Scientist: The binder covers a helical face of a Ku C-terminal domain-containing protein from Fagus sylvatica, where hydrophobic side chains lie between lysines and histidines.

The target is: MNSNNNEEGMDSCKERGLVLFKKIQERLSSGEAYLEFLELVHLHSSEEIELEPVLDFVRQSCGTGLADELRDFAEFCQTKLNKDTEEEGPKHDSVPKS

The starting minibinder is: LNAFFKITALMYMSLFSKKQIKEIVKYVDERGLKSFREIARALYKESGGDPKYSEAAVIYVYIKYEEKNQ

Here is the predicted structure of the unmutated complex.
């Protein structure tokens, strides 16, 4: 069965993001810090802030490793969503083995 | 980005029990308020000042609930 639409790419991003957000939640020391993180992500998803402020918060609160993972996640999802762009955008063959 | 939106919605939904989600949706539907900020303030006050009742939380809970049940 060939399921080959945007929904497959979105499901992959969703699964990776849920794992990452749970890691961030576990690393944060309080529920209030987690609420601040969610608010920043919300503002970014609404195009009111850039991603960098979100990364800065994670870097300061959880360490650079998780901040780098969040940046990689954002880039990964952007790559998957760009497949409906005709022939533009940075194109990476970024299916890592592992 | 759509992936951030979907994940954010799921994580906000996870802050609330199913009962609380239905209460949020019912509050929106019954009050007819146009501003999610006003709804969030009312729910925050009703909860006794629980900070999880932010404007963003109400927005995501309502949109996600409508998506599933429409």
């Amino acid at each position: 069965m060939n399921s080959n639409n945007n929904e497959e790419g979105m499901d992959s991003c969703k699964e990776r993001g849920l794992v990452l957000f749970k890691k961030i939640q576990e690393r944060l020391s309080s529920g209030e810090a987690y609420l601040e993180f969610l608010e920043l992500v919300h503002l970014h998803s609404s195009e009111e802030i850039e991603l960098e402020p979100v990364l800065d918060f994670v870097r300061q609160s959880c360490g650079t490793g998780l901040a780098d993972e969040l940046r990689d996640f954002a880039e990964f999802c952007q790559t998957k969503l760009n497949k409906d762009t005709e022939e533009e955008g940075p194109k990476h063959d970024s299916v890592p083995k592992s | 980005l759509n992936a951030f939106f979907k994940i954010t919605a799921l994580m906000y939904m996870s802050l609330f029990s199913k009962k609380q989600i239905k209460e949020i949706v019912k509050y929106v539907d019954e009050r007819g308020l146009k501003s999610f900020r006003e709804i969030a303030r009312a729910l925050y006050k009703e909860s006794g000042g629980d900070p999880k009742y932010s404007e963003a939380a109400v927005i995501y809970v309502y949109i996600k609930y409508e998506e599933k049940n429409q």

Colleague: The binder lays its first helix along that face, helped by a loop and its fourth helix. The structures and binding effects are predictions, not measurements, and may be mistaken. Each variant is compared with the baseline, the best design so far, and only improvements carry forward.

Scientist: What do Pro51→Ser and Tyr60→Met do?

Colleague: They are predicted to diminish binding. Loop residue 51 loosens its contact with target Leu35. In helix 4, methionine still touches target His42 but loses tyrosine's hydrogen bonds to His42 and Ser45. Either mutation could be responsible.

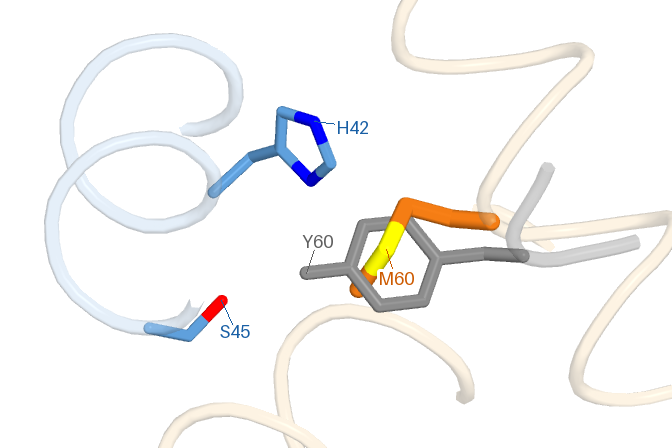
Tyr60→Met beside target His42 and Ser45, with the old side chain gray, the new one orange and target residues blue. Throughout, dashed lines are the polar contacts of just the one model drawn; only those that persist from model to model count as bonds in the text.

Scientist: And Tyr12→Ala, in helix 1?

Colleague: This variant is predicted to bind far worse. Tyrosine rests on target Leu38 and hydrogen-bonds to the backbone of Leu38 and Glu39. With alanine, no reliable binding arrangement emerges, suggesting that a methyl group is too small here.

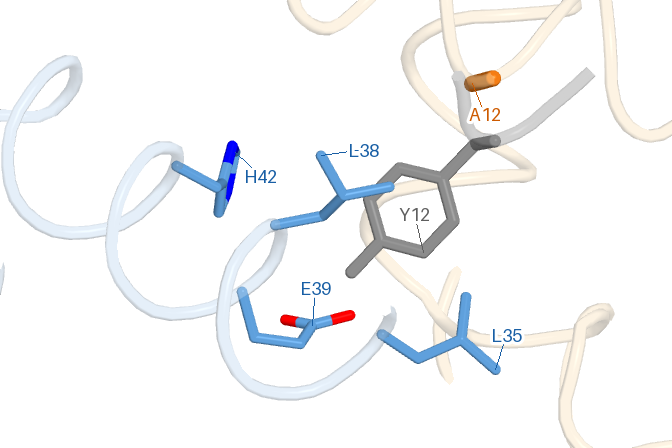
Tyr12→Ala near target Leu38 and Glu39.

Scientist: What about Ile7→Val with Tyr12→Leu?

Colleague: The pair is predicted to bind worse. In helix 1, valine trades target Lys14 and Phe73 for Leu18. Leucine keeps the contact with target Leu38, but its side chain cannot hydrogen-bond and lacks a ring, which may matter.

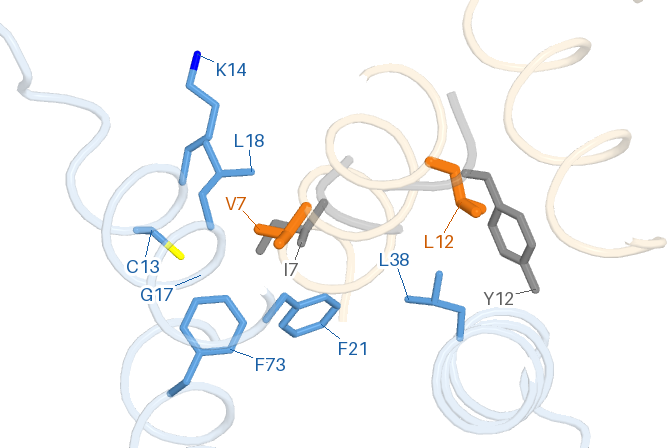
Ile7→Val and Tyr12→Leu with target Leu18, Phe21 and Leu38.

Scientist: Suppose we combine Asn2→Asp, Ile7→Val and Tyr12→His?

Colleague: Predicted binding is about the same. Loop residue 2 only grazes the target either way, and valine again exchanges target Phe73 for Leu18. Histidine preserves packing and a backbone hydrogen bond at target Leu38, so a smaller ring may suffice.

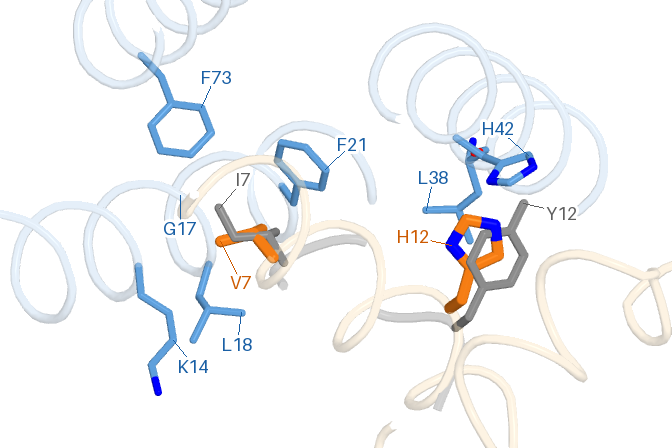
Ile7→Val and Tyr12→His with target Leu18, Leu38 and Phe73.

Scientist: And Lys6→Ile, Ile7→Met and Tyr12→Phe?

Colleague: They leave predicted binding essentially unchanged. Residue 6 gains target Lys14, while residue 7 loses Lys14 and Phe21. Phenylalanine lies against target Leu38 without tyrosine's hydrogen bonds, hinting that the ring matters more than the hydroxyl.

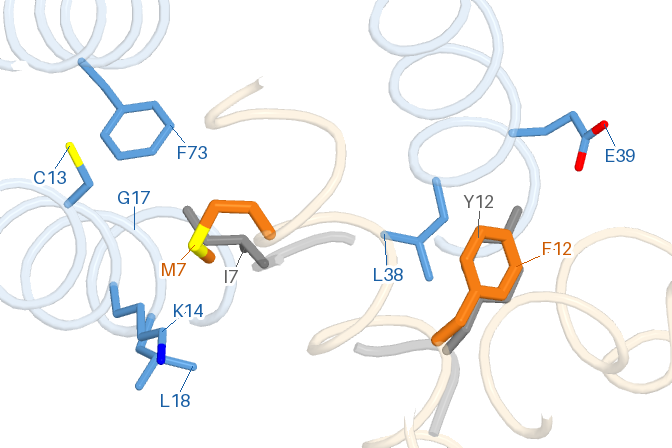
Ile7→Met and Tyr12→Phe with target Gly17, Leu38 and Phe73.

Scientist: How do Leu10→Glu and Ile39→Thr fare?

Colleague: The variant is predicted to bind about as well as the baseline. Glutamate in helix 1 forms a salt bridge with target Lys14 but gives up Leu18, possibly an even trade. Binder residue 39, in helix 3, makes no lasting contact either way.

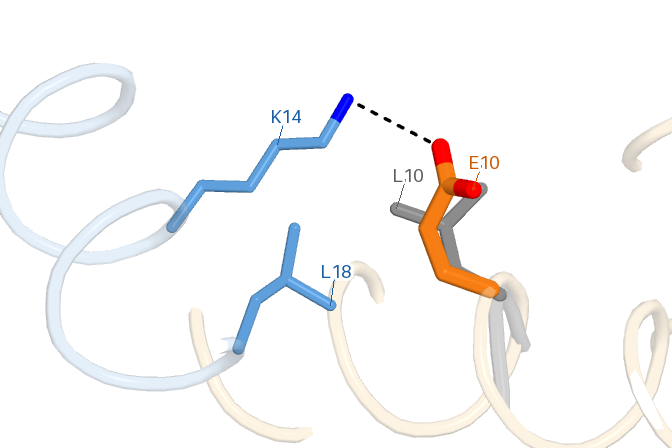
Leu10→Glu beside target Lys14 and Leu18.

Scientist: What happens with Phe4→Arg?

Colleague: It is predicted to diminish binding sharply. This helix 1 phenylalanine sits among target Phe21, Val41, His44, Leu70, Phe73 and Ala74. With arginine the binder cannot be placed confidently, probably because burying a charge in this largely hydrophobic pocket is costly.

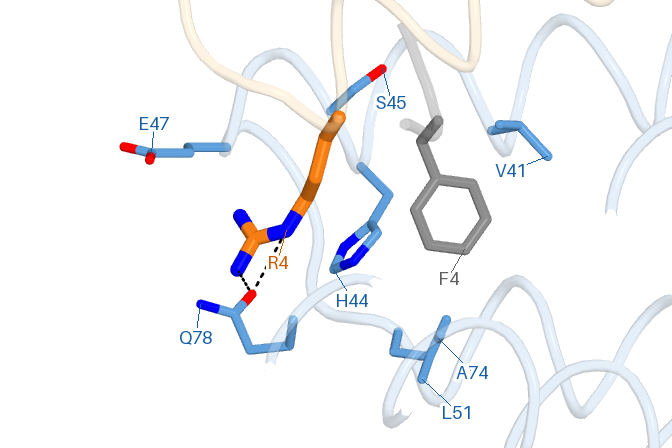
Phe4→Arg near target Val41, His44 and Ala74.

Scientist: And Ile7→Leu with Lys52→Tyr?

Colleague: They are predicted to bind far worse. Isoleucine touches target Lys14, Gly17, Phe21 and Phe73, and the loop lysine touches Leu35. The variant has no dependable bound structure, so contacts cannot show which mutation is responsible.

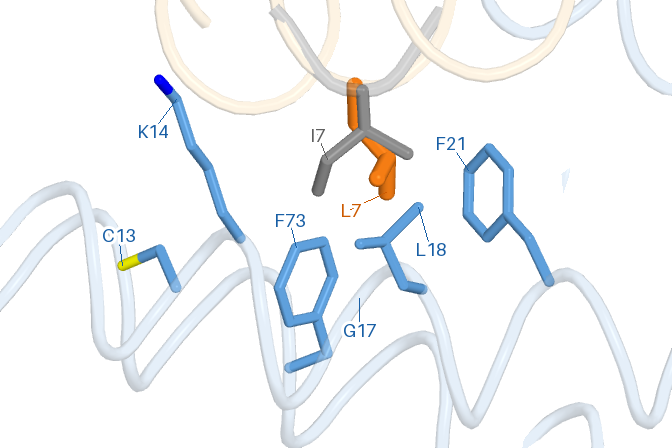
Ile7→Leu near target Gly17, Phe21 and Phe73.

Scientist: What about Thr8→Ile and Ser14→Glu?

Colleague: Together they are predicted to boost binding, and both helix 1 mutations enter the baseline. Residue 8 keeps target Val41 and trades His42 for Leu38, nonpolar neighbors that plausibly suit isoleucine. Residue 14 has no persistent contact before or after, though it may still contribute.

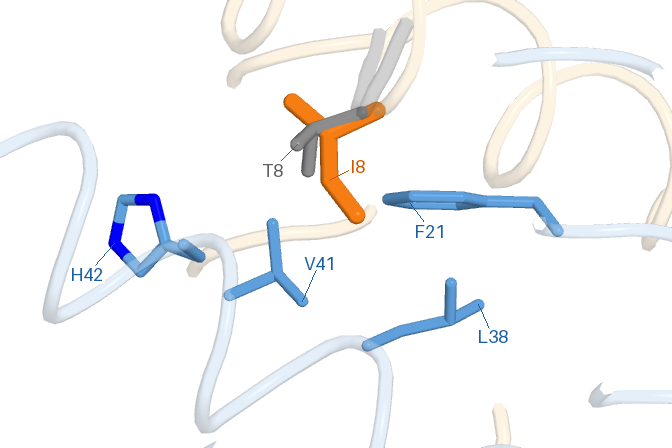
Thr8→Ile among target Leu38, Val41 and His42.

Scientist: And Phe5→Tyr, Ala40→Gly and Lys68→Glu?

Colleague: Predicted binding hardly moves. These positions, in helices 1, 3 and 4, make no sustained target contact with either side chain, which may explain their tolerance.

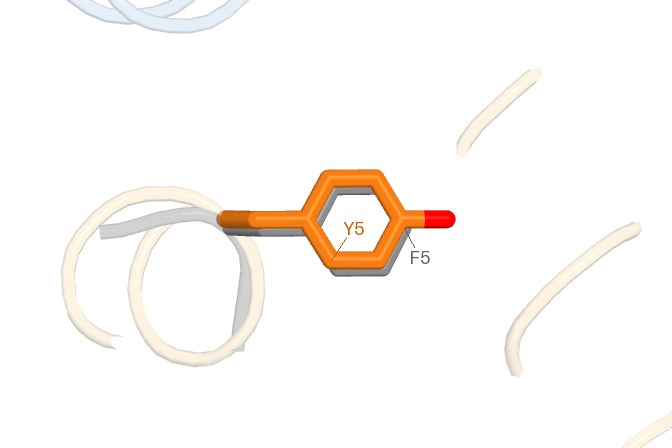
Phe5→Tyr, with no target residue close enough to draw.

Scientist: What comes of Ile7→Leu, Leu10→Pro and Leu15→Lys?

Colleague: This set is predicted to diminish binding greatly, and its placement is uncertain. Proline may disrupt helix 1 where leucine meets target Leu18, while lysine brings charge to a position facing target Tyr34 and Leu35. Leucine at 7 is again a suspect, but is never tested alone.

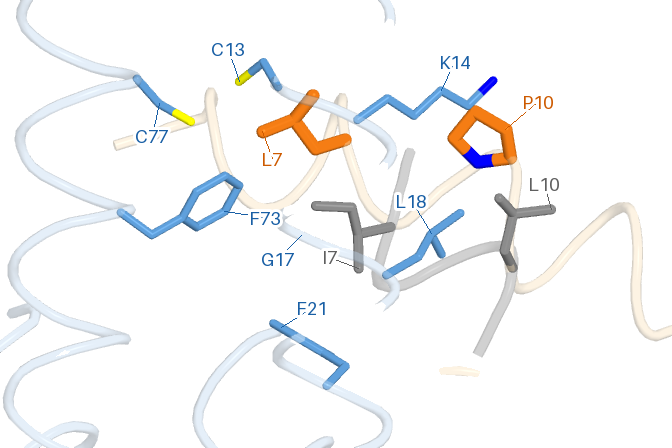
Ile7→Leu and Leu10→Pro near target Lys14, Leu18 and Phe21.

Scientist: How about Ala3→Ser, Phe4→Met and Tyr12→Trp?

Colleague: That variant is predicted to bind much worse. Serine keeps target Cys77, but methionine retains only Phe73 of the pocket. Tryptophan touches target Leu38 without the backbone hydrogen bond to Glu39. An underfilled pocket is one plausible cause.

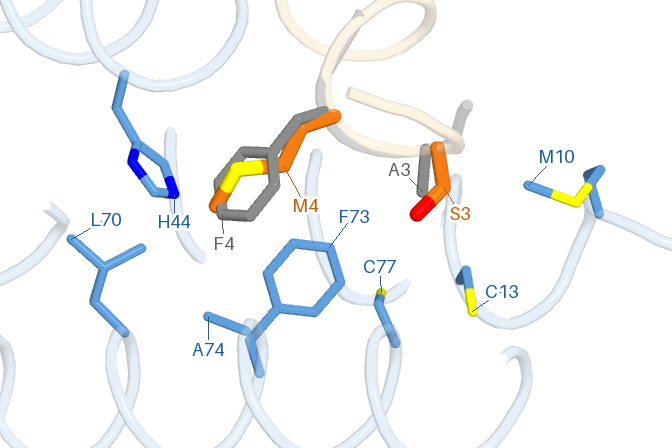
Phe4→Met and Ala3→Ser with target Phe73, Ala74 and Cys77.

Scientist: And Ala3→Phe with Ser54→Arg?

Colleague: They are predicted to diminish binding substantially. Phenylalanine in helix 1 reaches target Leu81 as well as Cys77, and loop residue 54 goes from grazing target Glu39 to contacting Gly31 and Leu35. The binder shifts, however, pulling its Phe4 and Ile7 off target Phe21. Added bulk at the edges may displace the central contacts.

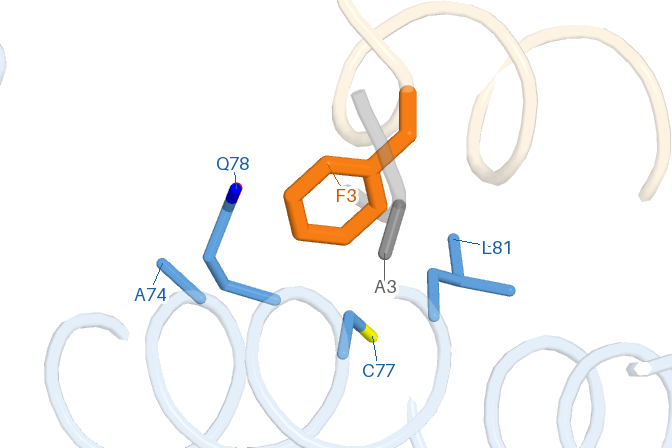
Ala3→Phe near target Cys77 and Leu81, with the old binder laid onto the new pose.

Scientist: What does Tyr60→Arg do?

Colleague: It is predicted to bind far worse. Arginine hydrogen-bonds to target His42 and Ser45 but loses tyrosine's packing against His42. Hydrogen bonds apparently cannot replace the ring here.

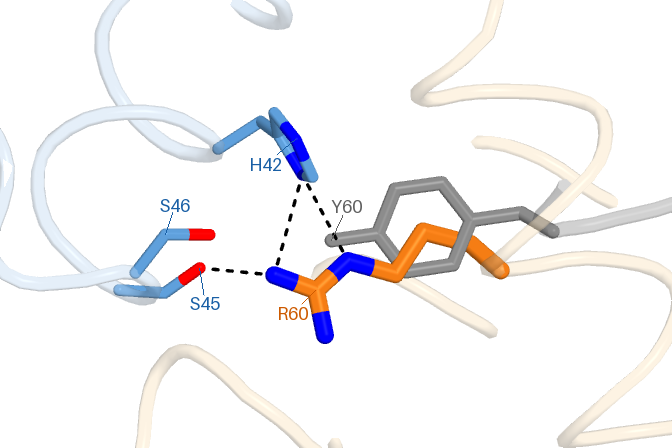
Tyr60→Arg beside target His42 and Ser45.

Scientist: And Lys6→Leu, Ile7→Val and Leu10→Glu?

Colleague: This combination is predicted to bind better and becomes the baseline. Leucine meets target Met10 and Lys14, where the outgoing lysine has no stable contact. Valine trades target Lys14 and Phe73 for Leu18. Glutamate forms a salt bridge with target Lys14, this time keeping Leu18. These neighbors may complement one another, and none can take sole credit.

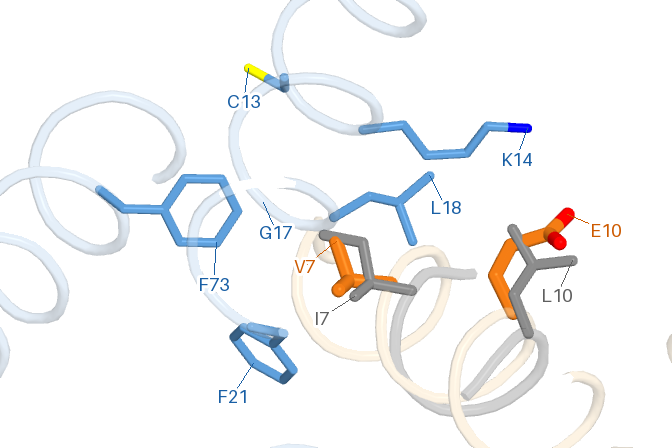
Ile7→Val and Leu10→Glu with target Lys14, Leu18 and Phe21.

Scientist: What about Glu14→Asp?

Colleague: Binding is predicted to stay about level. In this baseline, glutamate forms a salt bridge with target Lys22, which the shorter aspartate scarcely reaches. That bridge therefore seems to add little.

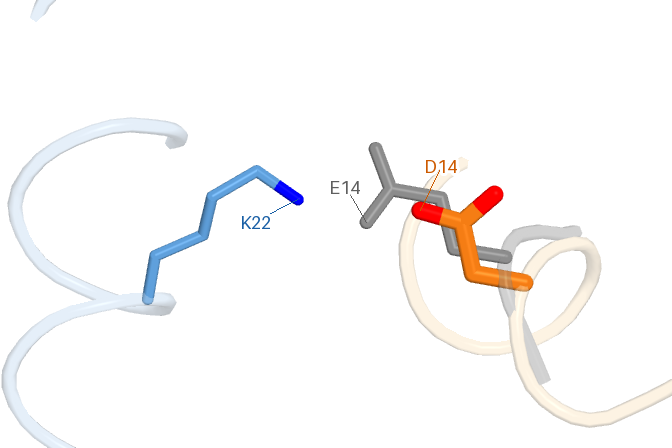
Glu14→Asp beside target Lys22.

Scientist: And Glu14→Ser, Pro51→Ala and Ala56→Phe?

Colleague: They are predicted to diminish binding severely. The bridge to target Lys22 disappears, and residue 51 only brushes target Leu35. In helix 4, phenylalanine touches target His42 as alanine does, possibly crowding it.

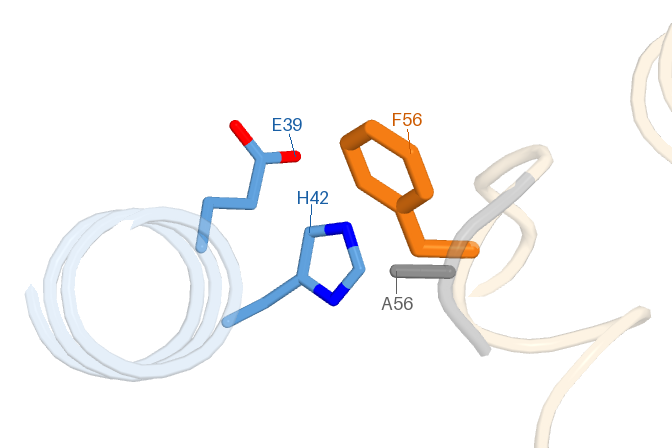
Ala56→Phe near target Glu39 and His42.

Scientist: How do Val7→Ile and Ala56→Tyr compare?

Colleague: The pair is predicted to bind worse. Isoleucine regains target Phe73 and loses Leu18, while residue 56 stays against target His42. Since earlier baselines accommodate isoleucine, bulk at 56 is the likelier cause, though unproven.

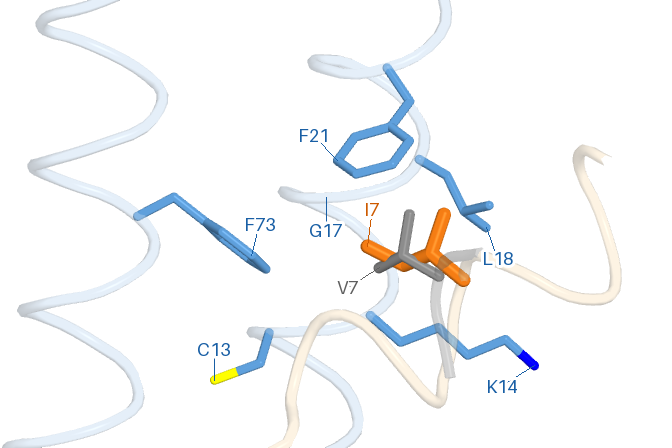
Val7→Ile among target Leu18, Phe21 and Phe73.

Scientist: And Tyr60→His?

Colleague: It is predicted to boost binding and is kept. Like tyrosine, histidine both lies against target His42 and hydrogen-bonds to it. Elsewhere, binder Leu1 gains target Met10 and binder Ile8 gains Leu38, while binder Leu6 loses Lys14. The smaller ring may let the binder settle better, but its own contacts do not explain the gain.

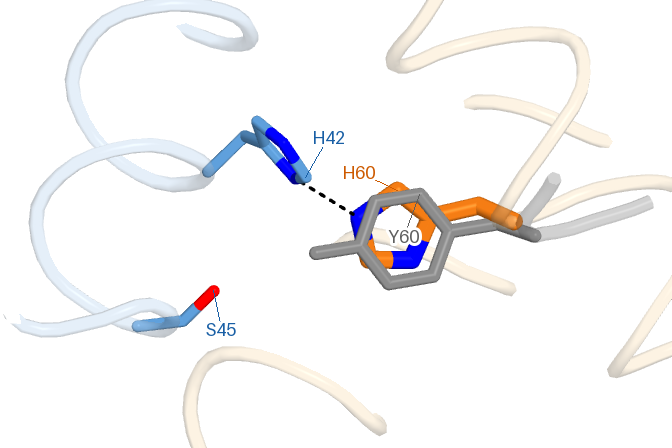
Tyr60→His beside target His42 and Ser45.

Scientist: Which design is best overall?

Colleague: The one carrying Lys6→Leu, Ile7→Val, Thr8→Ile, Leu10→Glu, Ser14→Glu and Tyr60→His. It is predicted to bind far better than the start, with a confidently modelled interface.

Its sequence is: LNAFFLVIAEMYMELFSKKQIKEIVKYVDERGLKSFREIARALYKESGGDPKYSEAAVIHVYIKYEEKNQ

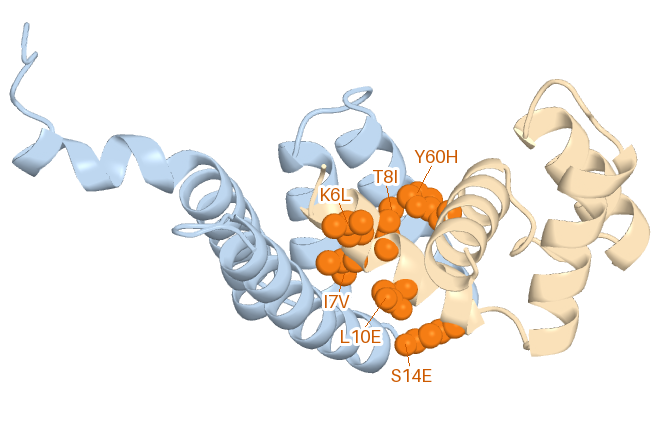
The final complex, with the target pale blue, the binder pale orange and side chains that differ from the start as orange spheres.

Scientist: So what does this target want from a binder?

Colleague: The predictions favor phenylalanine at 4 in the hydrophobic pocket, a ring such as tyrosine at 12 against target Leu38, and histidine at 60 to pack and hydrogen-bond with target His42. Binder Met11 and Leu15 extend the nonpolar face. Isoleucine at 8 is favored alongside glutamate at 14, as is the combination of leucine at 6, valine at 7 and glutamate at 10 facing target Lys14.

They disfavor arginine at 4 or 60 and alanine at 12. Less certainly, because the evidence comes from combined mutations, they argue against methionine at 4 or 60, leucine at 7, proline within helix 1, charge at 15, replacing Pro51, and large rings in place of the alanines at 3 and 56.